The target is a bacterial soluble P-type ATPase.

Target sequence: MIRIEIPGTGPVNIQNVIFDYNGTIAADGCLLDGVGPAMNRLAHRLDFHVVTADTFGSVREQLEGVKAEVVLISNQEQDQKKLDVLKHIGSETTMAVGNGVNDALMLKHARLGVAVLGEEGMALPALMSADVMIRHILDLFAFFENPKRLIATLRN

Starting minibinder: SFRFFLASKKDMIEFIEQQMEQLVRDVISKLKNSKDIKKAEKEIRKLIEKFIKMLEQIHEQYQ

Predicted complex (target, then binder):
């Protein structure tokens, strides 16, 4: 668990991080460089979850050796299903990370929502539902290693 | 680790249908793009084995 003190908001306790897969931690179905090592480096402090409607075999291959729970959902009503996964994990201690329209509910209801402007783009509903936007997925992991960046952005 | 979040029989059927549709597309792609039938057969067998392993894991989670 990582505790972040944000003036104006108060203490934020993050135990879990939930990621969308495609467009967030992956481009063209392939896990982005550095994401696996970053999750593995932080896995002693945080529980990582990856939610996706992608194919089982390709996701299994891409996330082999990565210390994360992969949560597979069906492709209908993905926005509600991602929200339900968030609630199952515990929204009050979870940071959610996404880029798409079907991430907006999850981003809004998480303790902290992070929208990612990556190679596949970022939907405006995701941006509008999130608390902060990042340009590179590796900057997400840097928040936990250097929380002053996140504190400066979110403080009043 | 892998977890299936399939809250209903409808969700499970939808998920399996999606995975099977993708398997069919992948098999056809291997056949169309291969110059060597034995190599294509070998790759197709691997795709089918991965699908069967998925079904086994779903069974293990929901028994």
């Amino acid at each position: 668990m990582i505790r972040i003190e944000i003036p104006g908001t108060g203490p934020v306790n993050i135990q879990n991080v939930i990621f969308d897969y495609n467009g967030t931690i992956a481009a063209d179905g392939c896990l982005l460089d550095g994401v696996g090592p970053a999750m593995n480096r932080l896995a002693h402090r945080l529980d990582f979850h990856v939610v996706t409607a992608d194919t089982f075999g390709s996701v299994r291959e891409q996330l082999e050796g990565v210390k994360a729970e992969v949560v597979l959902i069906s492709n209908q009503e993905q926005d509600q299903k991602k929200l339900d996964v968030l609630k199952h994990i515990g929204s009050e201690t979870t940071m959610a990370v996404g880029n798409g329209v079907n991430d907006a509910l999850m981003l809004k209801h998480a303790r902290l929502g992070v929208a990612v402007l990556g190679e596949e783009g970022m939907a405006l509903p995701a941006l509008m539902s999130a608390d902060v936007m990042i340009r590179h997925i590796l900057d997400l992991f840097a928040f936990f290693e250097n929380p002053k960046r996140l504190i400066a952005t979110l403080r009043n | 680790s892998f977890r299936f979040f399939l809250a209903s029989k409808k969700d499970m059927i939808e998920f399996i249908e999606q995975q099977m549709e993708q398997l069919v597309r992948d098999v056809i792609s291997k056949l169309k793009n291969s110059k060597d039938i034995k190599k294509a057969e070998k790759e197709i067998r691997k795709l089918i084995e991965k699908f069967i392993k998925m079904l086994e894991q779903i069974h293990e989670q929901y028994q």

Every structure and binding outcome here is a computational prediction, not a measurement.

The first variant makes the edit Lys53Glu in the binder's second helix, where the lysine has no lasting contact with the target. Our model estimates that binding is essentially unchanged. Glu53 forms a salt bridge with target Arg60, perhaps too exposed to add much. The starting design remains the template, the best design so far and the base for further edits.

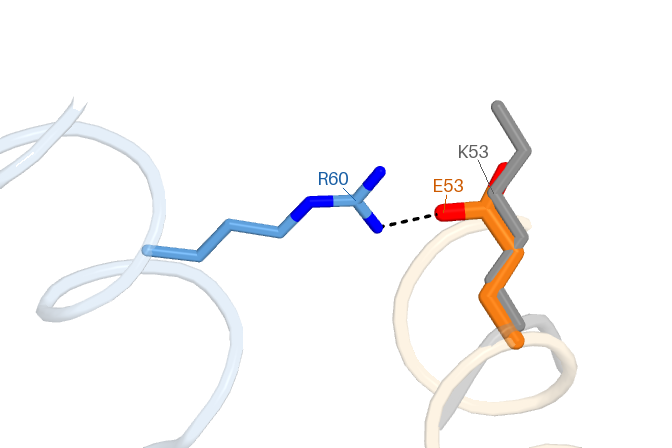
Lys53Glu beside target Arg60, with the old side chain gray, the new one orange and the target blue. These views use one predicted model apiece and draw its polar contacts as dashes; the text follows the consensus of the predictions, so the two can differ.

Phe4Ile changes a residue in the binder's strand that rests against target Phe56 and Leu72. Honestly, the prediction looks like a step backward. The binder cannot be placed reliably, which suggests that this hydrophobic patch needs the broad aromatic ring.

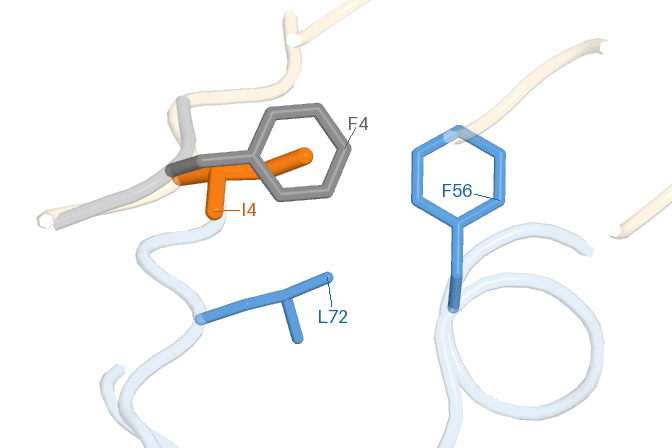
Phe4Ile with target Phe56 and Leu72.

Phe2Ile makes the same swap earlier in the strand, where the ring touches target Phe56, Val59, Arg60, Val70 and Leu72. Versus the template, this variant is predicted to bind better. Ile2 keeps target Phe56, Arg60 and Leu72, and binder Arg3 now reaches target Val71. A smaller hydrophobic group may let the strand settle more comfortably. The edit is carried forward.

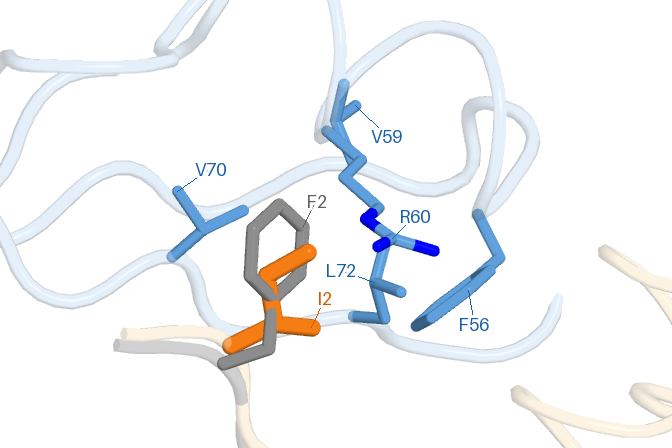
Phe2Ile among target Phe56, Val59, Arg60, Val70 and Leu72.

Arg3Trp replaces a strand residue that forms a salt bridge with target Glu69, touches Val71 and makes backbone hydrogen bonds with Val70 and Leu72. Computed against the template, the outcome is flat for binding. Trp3 keeps the backbone bonds and lies against target Val71 and His88, while binder Phe5 loses Val71. New packing may offset the lost contacts. Arg3 stays.

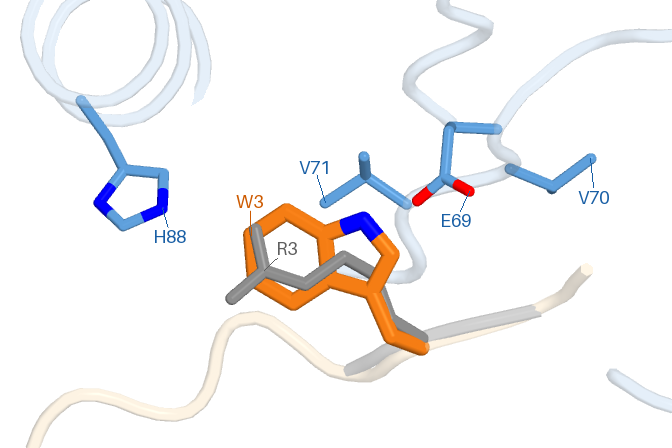
Arg3Trp with target Glu69, Val70, Val71 and His88.

Phe5Tyr, Gln19Phe and Met54Arg come together. Phe5, in the loop after the strand, contacts target Val71, Asp84, Val85 and His88. Gln19, in the first helix, touches target Thr55 and bonds to the Phe56 backbone, while Met54, in the second, leans on Phe56. The predicted effect on binding is strongly negative. Tyr5 gains a hydrogen bond to target Asp84, but Phe19 trades its backbone bond for packing, and Arg54 only grazes target Thr55. Binder Ile2 also loses target Phe56. Disruption around that residue is a plausible cause, though no single edit can be blamed.

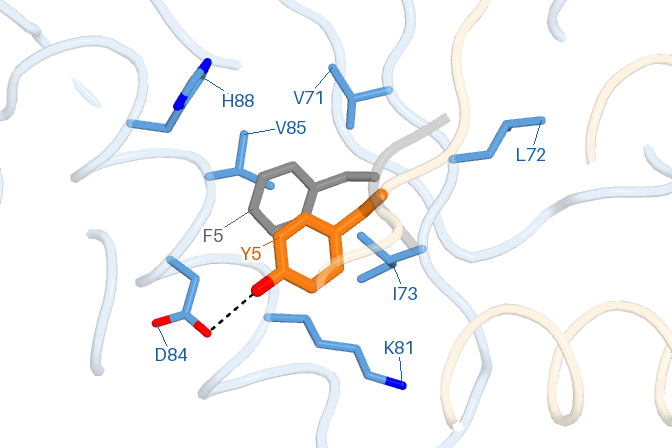
Phe5Tyr with target Val71, Ile73, Lys81, Asp84, Val85 and His88.

Lys50Asp reverses a charge in the second helix, where the lysine pairs with target Glu61. Our model estimates that the edit boosts binding. Asp50 sits against target Gly57 and forms a salt bridge with Arg60. Binder Lys53 also lies near that arginine, so the acid probably eases a crowding of positive charge. This becomes the template.

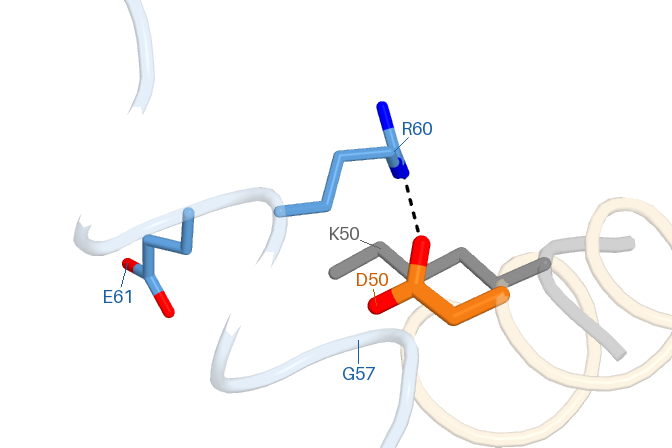
Lys50Asp with target Gly57, Arg60 and Glu61.

Arg3Asn shortens the strand side chain that meets target Glu69 and Val71. Honestly, this looks like a large step backward in the model, and no dependable binding geometry emerges. Tryptophan also gives up the salt bridge without penalty, so asparagine's poor strand propensity is a likelier cause than the missing charge.

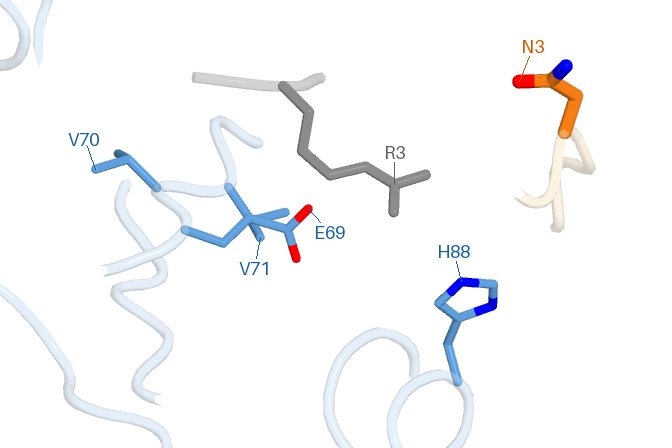
Arg3Asn laid onto the template's pose, near target Glu69, Val70, Val71 and His88.

The next variant combines Phe5Leu, Ala7Asn and Glu14Asn. Phe5 contacts target Val71, Asp84, Val85 and His88, and its loop neighbor Ala7 has no consistent partner. Glu14, in the first helix, bonds to target Ser74, touches Gln76 and pairs with Lys81. Versus the template, the combination is expected to bind better. Leu5 retains a backbone bond to target Leu72 and packs against Ile73 and Lys81, while Asn7 and Asn14 just brush target Lys81 and Gln76, respectively. Binder Ser1, Asp11 and Gln18 gain hydrogen bonds to target Glu69, Ser74 and Asn75, although Ser1 loses target Ala68 and Arg3 loses target Glu69. The new bonds may explain the gain, but the edits' shares are unknown. All three are carried forward.

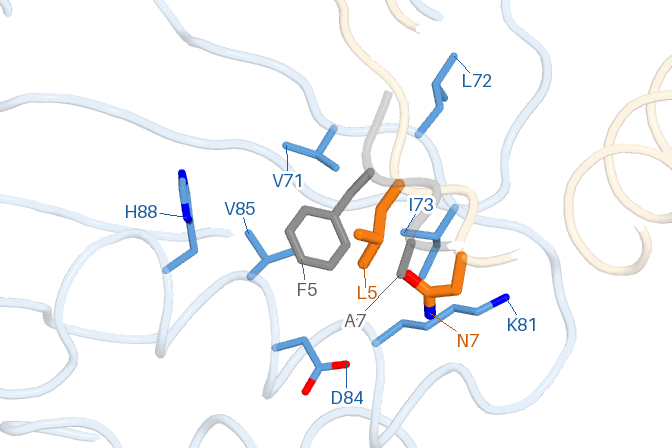
Phe5Leu and Ala7Asn with target Val71, Leu72, Ile73, Lys81, Asp84, Val85 and His88.

Arg3Lys keeps the charge of a side chain that now touches only target Val71. The computed outcome against the template is flat for binding. Lys3 loses that contact but preserves the backbone bonds to target Val70 and Leu72, which seem to matter more. The template is unchanged.

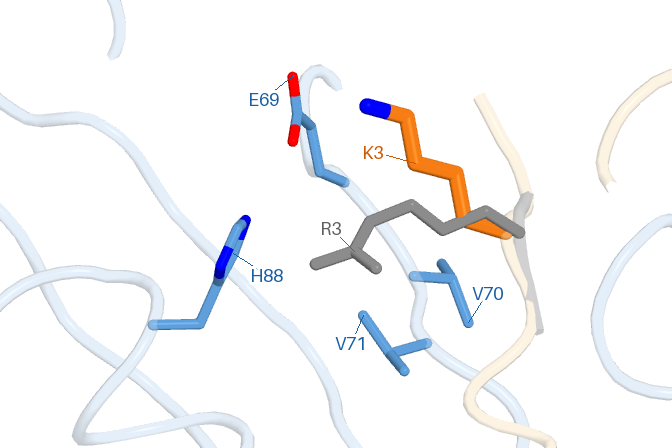
Arg3Lys with target Glu69, Val70, Val71 and His88.

Met54Val alters a second-helix residue lying against target Phe56. The modelled effect on binding is strongly negative. Val54 still reaches the ring, but binder Ile2, Gln19 and Asp50 lose contacts with target Val70, Asp54 and Gly57, respectively. Short, branched valine suits helices less well and may shift how the binder sits.

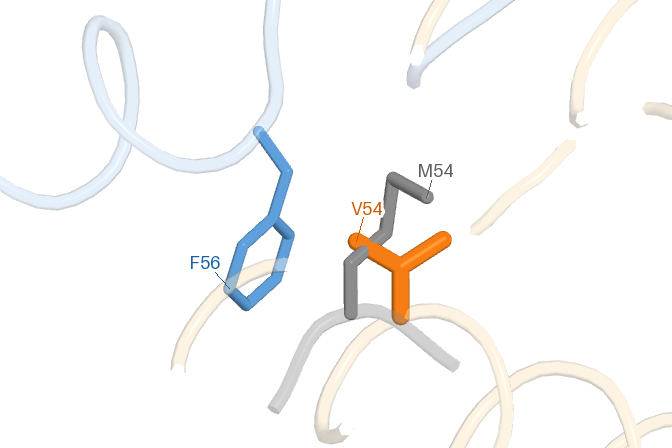
Met54Val beside target Phe56.

Asp11Ala removes a first-helix carboxylate that hydrogen-bonds to target Ser74 and forms a salt bridge with Lys81. Our model estimates that binding is greatly diminished, and it finds no trustworthy placement. Alanine can make neither interaction, suggesting that they anchor this helix.

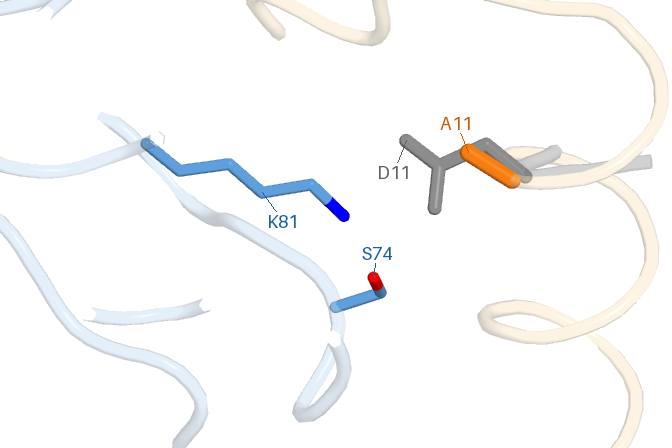
Asp11Ala laid onto the template's pose, near target Ser74 and Lys81.

Asp11Pro replaces the same partner of target Ser74 and Lys81. Honestly, the prediction looks like a major setback, again with an uncertain complex. Proline may distort the helix, but the alanine result suggests that losing the carboxylate is enough.

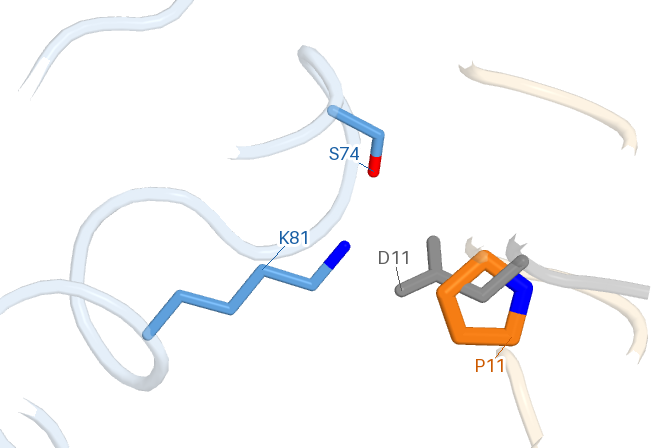
Asp11Pro laid onto the template's pose, near target Ser74 and Lys81.

Gln18His changes a first-helix amide that bonds to the backbones of target Ala53 and Asn75 and to the Asn75 side chain. Versus the template, predicted binding is worse. His18 only skims both residues, probably because its rigid ring cannot reproduce glutamine's hydrogen-bond geometry.

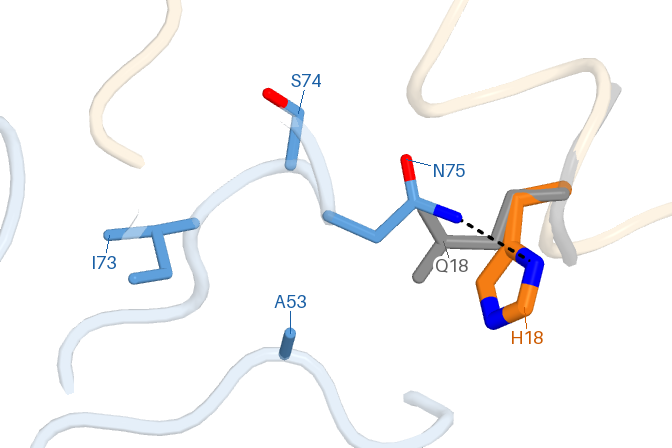
Gln18His with target Ala53, Ile73, Ser74 and Asn75.

Asp11Leu, Gln19Asn and Lys53Val are made together. Asp11 holds target Ser74 and Lys81, Gln19 bonds to the backbones of target Asp54 and Phe56, and Lys53 rests on target Phe56 near Arg60. Computed against the template, the outcome is sharply negative for binding. The new contacts cannot be reliably assigned. Losing Asp11 could account for this alone, leaving the other edits hard to judge.

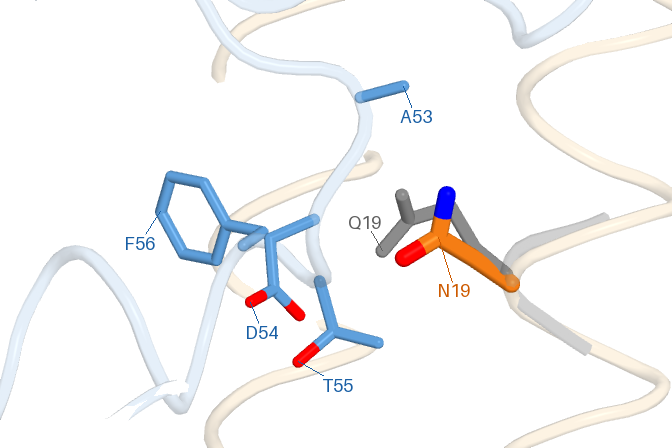
Gln19Asn laid onto the template's pose, near target Ala53, Asp54, Thr55 and Phe56.

Leu5Arg puts a charge at the loop position touching target Ile73 and Lys81. The predicted effect on binding is neutral. Arg5 loses that packing but keeps the backbone bond to target Leu72, and binder Ser1 regains its bond to target Ala68, possibly compensating. Leu5 stays.

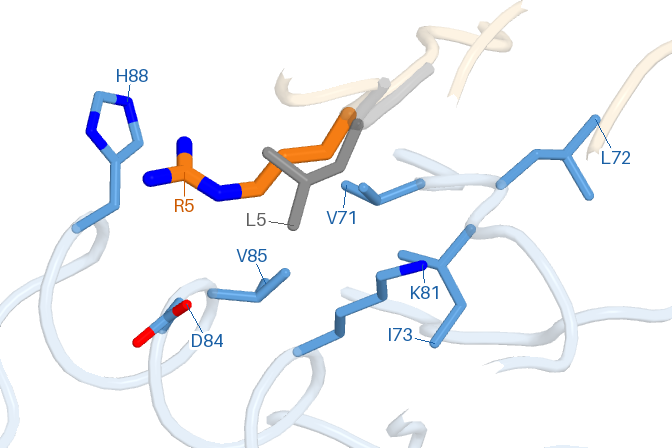
Leu5Arg with target Val71, Leu72, Ile73, Lys81, Asp84, Val85 and His88.

Asp11Gln, Gln19Thr and Lys53Asp together change the residues facing target Ser74 and Lys81, the Asp54 to Phe56 stretch, and Arg60. Our model estimates much weaker binding. The binder adopts a different pose, with Gln11, Thr19 and Asp53 against target Arg135, Leu124 and Met128, respectively. Loss of the first helix's polar anchors may release it from the original site, though the edits are not separated.

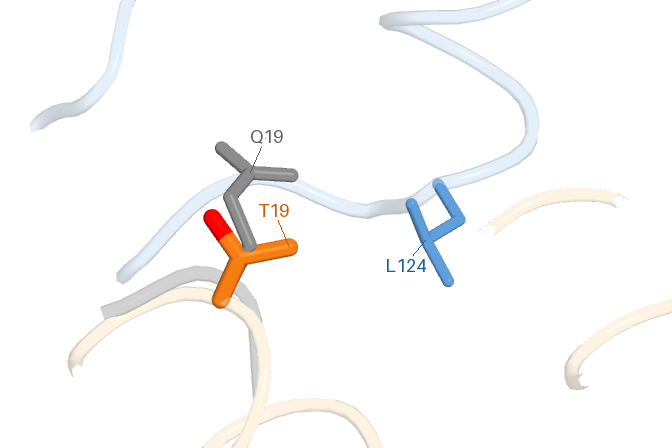
Gln19Thr near target Leu124, with the old binder laid onto the new pose.

Phe15Met replaces a first-helix ring lying across target Leu72, Ile73 and Ser74. Honestly, the modelled variant looks like a large step backward. Met15 touches the same residues, while binder Gln18 loses a hydrogen bond to target Asn75. The contacts do not fully explain so large a drop; the rigid ring may brace the helix better.

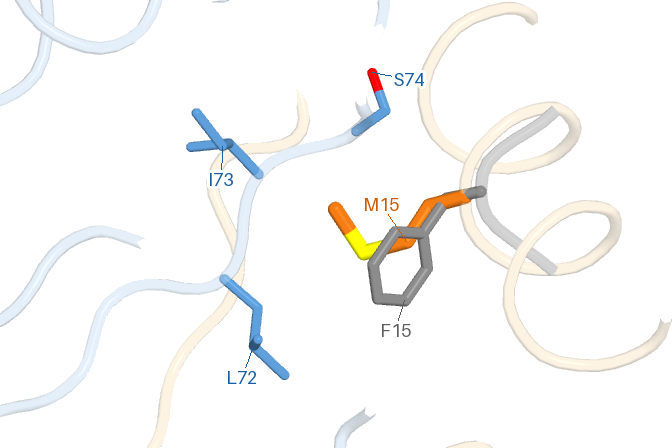
Phe15Met with target Leu72, Ile73 and Ser74.

The best design carries Phe2Ile, Phe5Leu, Ala7Asn, Glu14Asn and Lys50Asp, and its predicted binding ranks far above that of the start.

Final sequence: SIRFLLNSKKDMINFIEQQMEQLVRDVISKLKNSKDIKKAEKEIRKLIEDFIKMLEQIHEQYQ

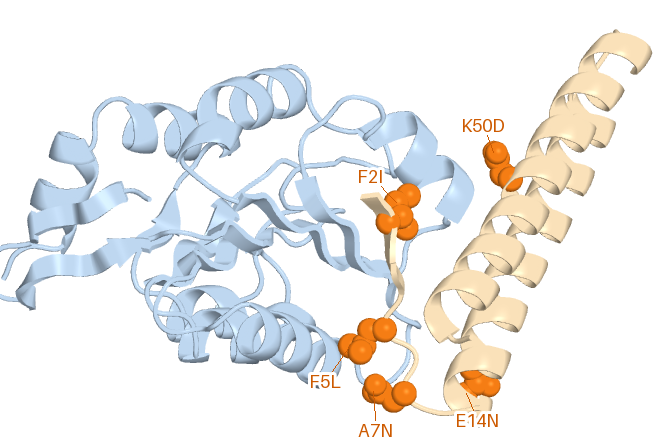
The final complex, with the target pale blue, the binder pale orange and side chains that differ from the start as orange spheres.

For this target, the predictions favor a binder strand whose backbone pairs with target Val70 and Leu72. Hydrophobic side chains cover target Phe56 and Leu72: preferably isoleucine at binder position 2, phenylalanine at 4 and 15, and methionine at 54. The favored polar anchors are Asp11 for target Ser74 and Lys81, Gln18 for target Ala53 and Asn75, and Asp50 for target Arg60. Binder Gln19 also bonds to the target backbone, although it is never edited alone.

Binder positions 3, 5 and 53 tolerate some variety. The predictions argue against asparagine at 3, histidine at 18, removing the acid at 11, or shrinking the side chains at 4, 15 and 54.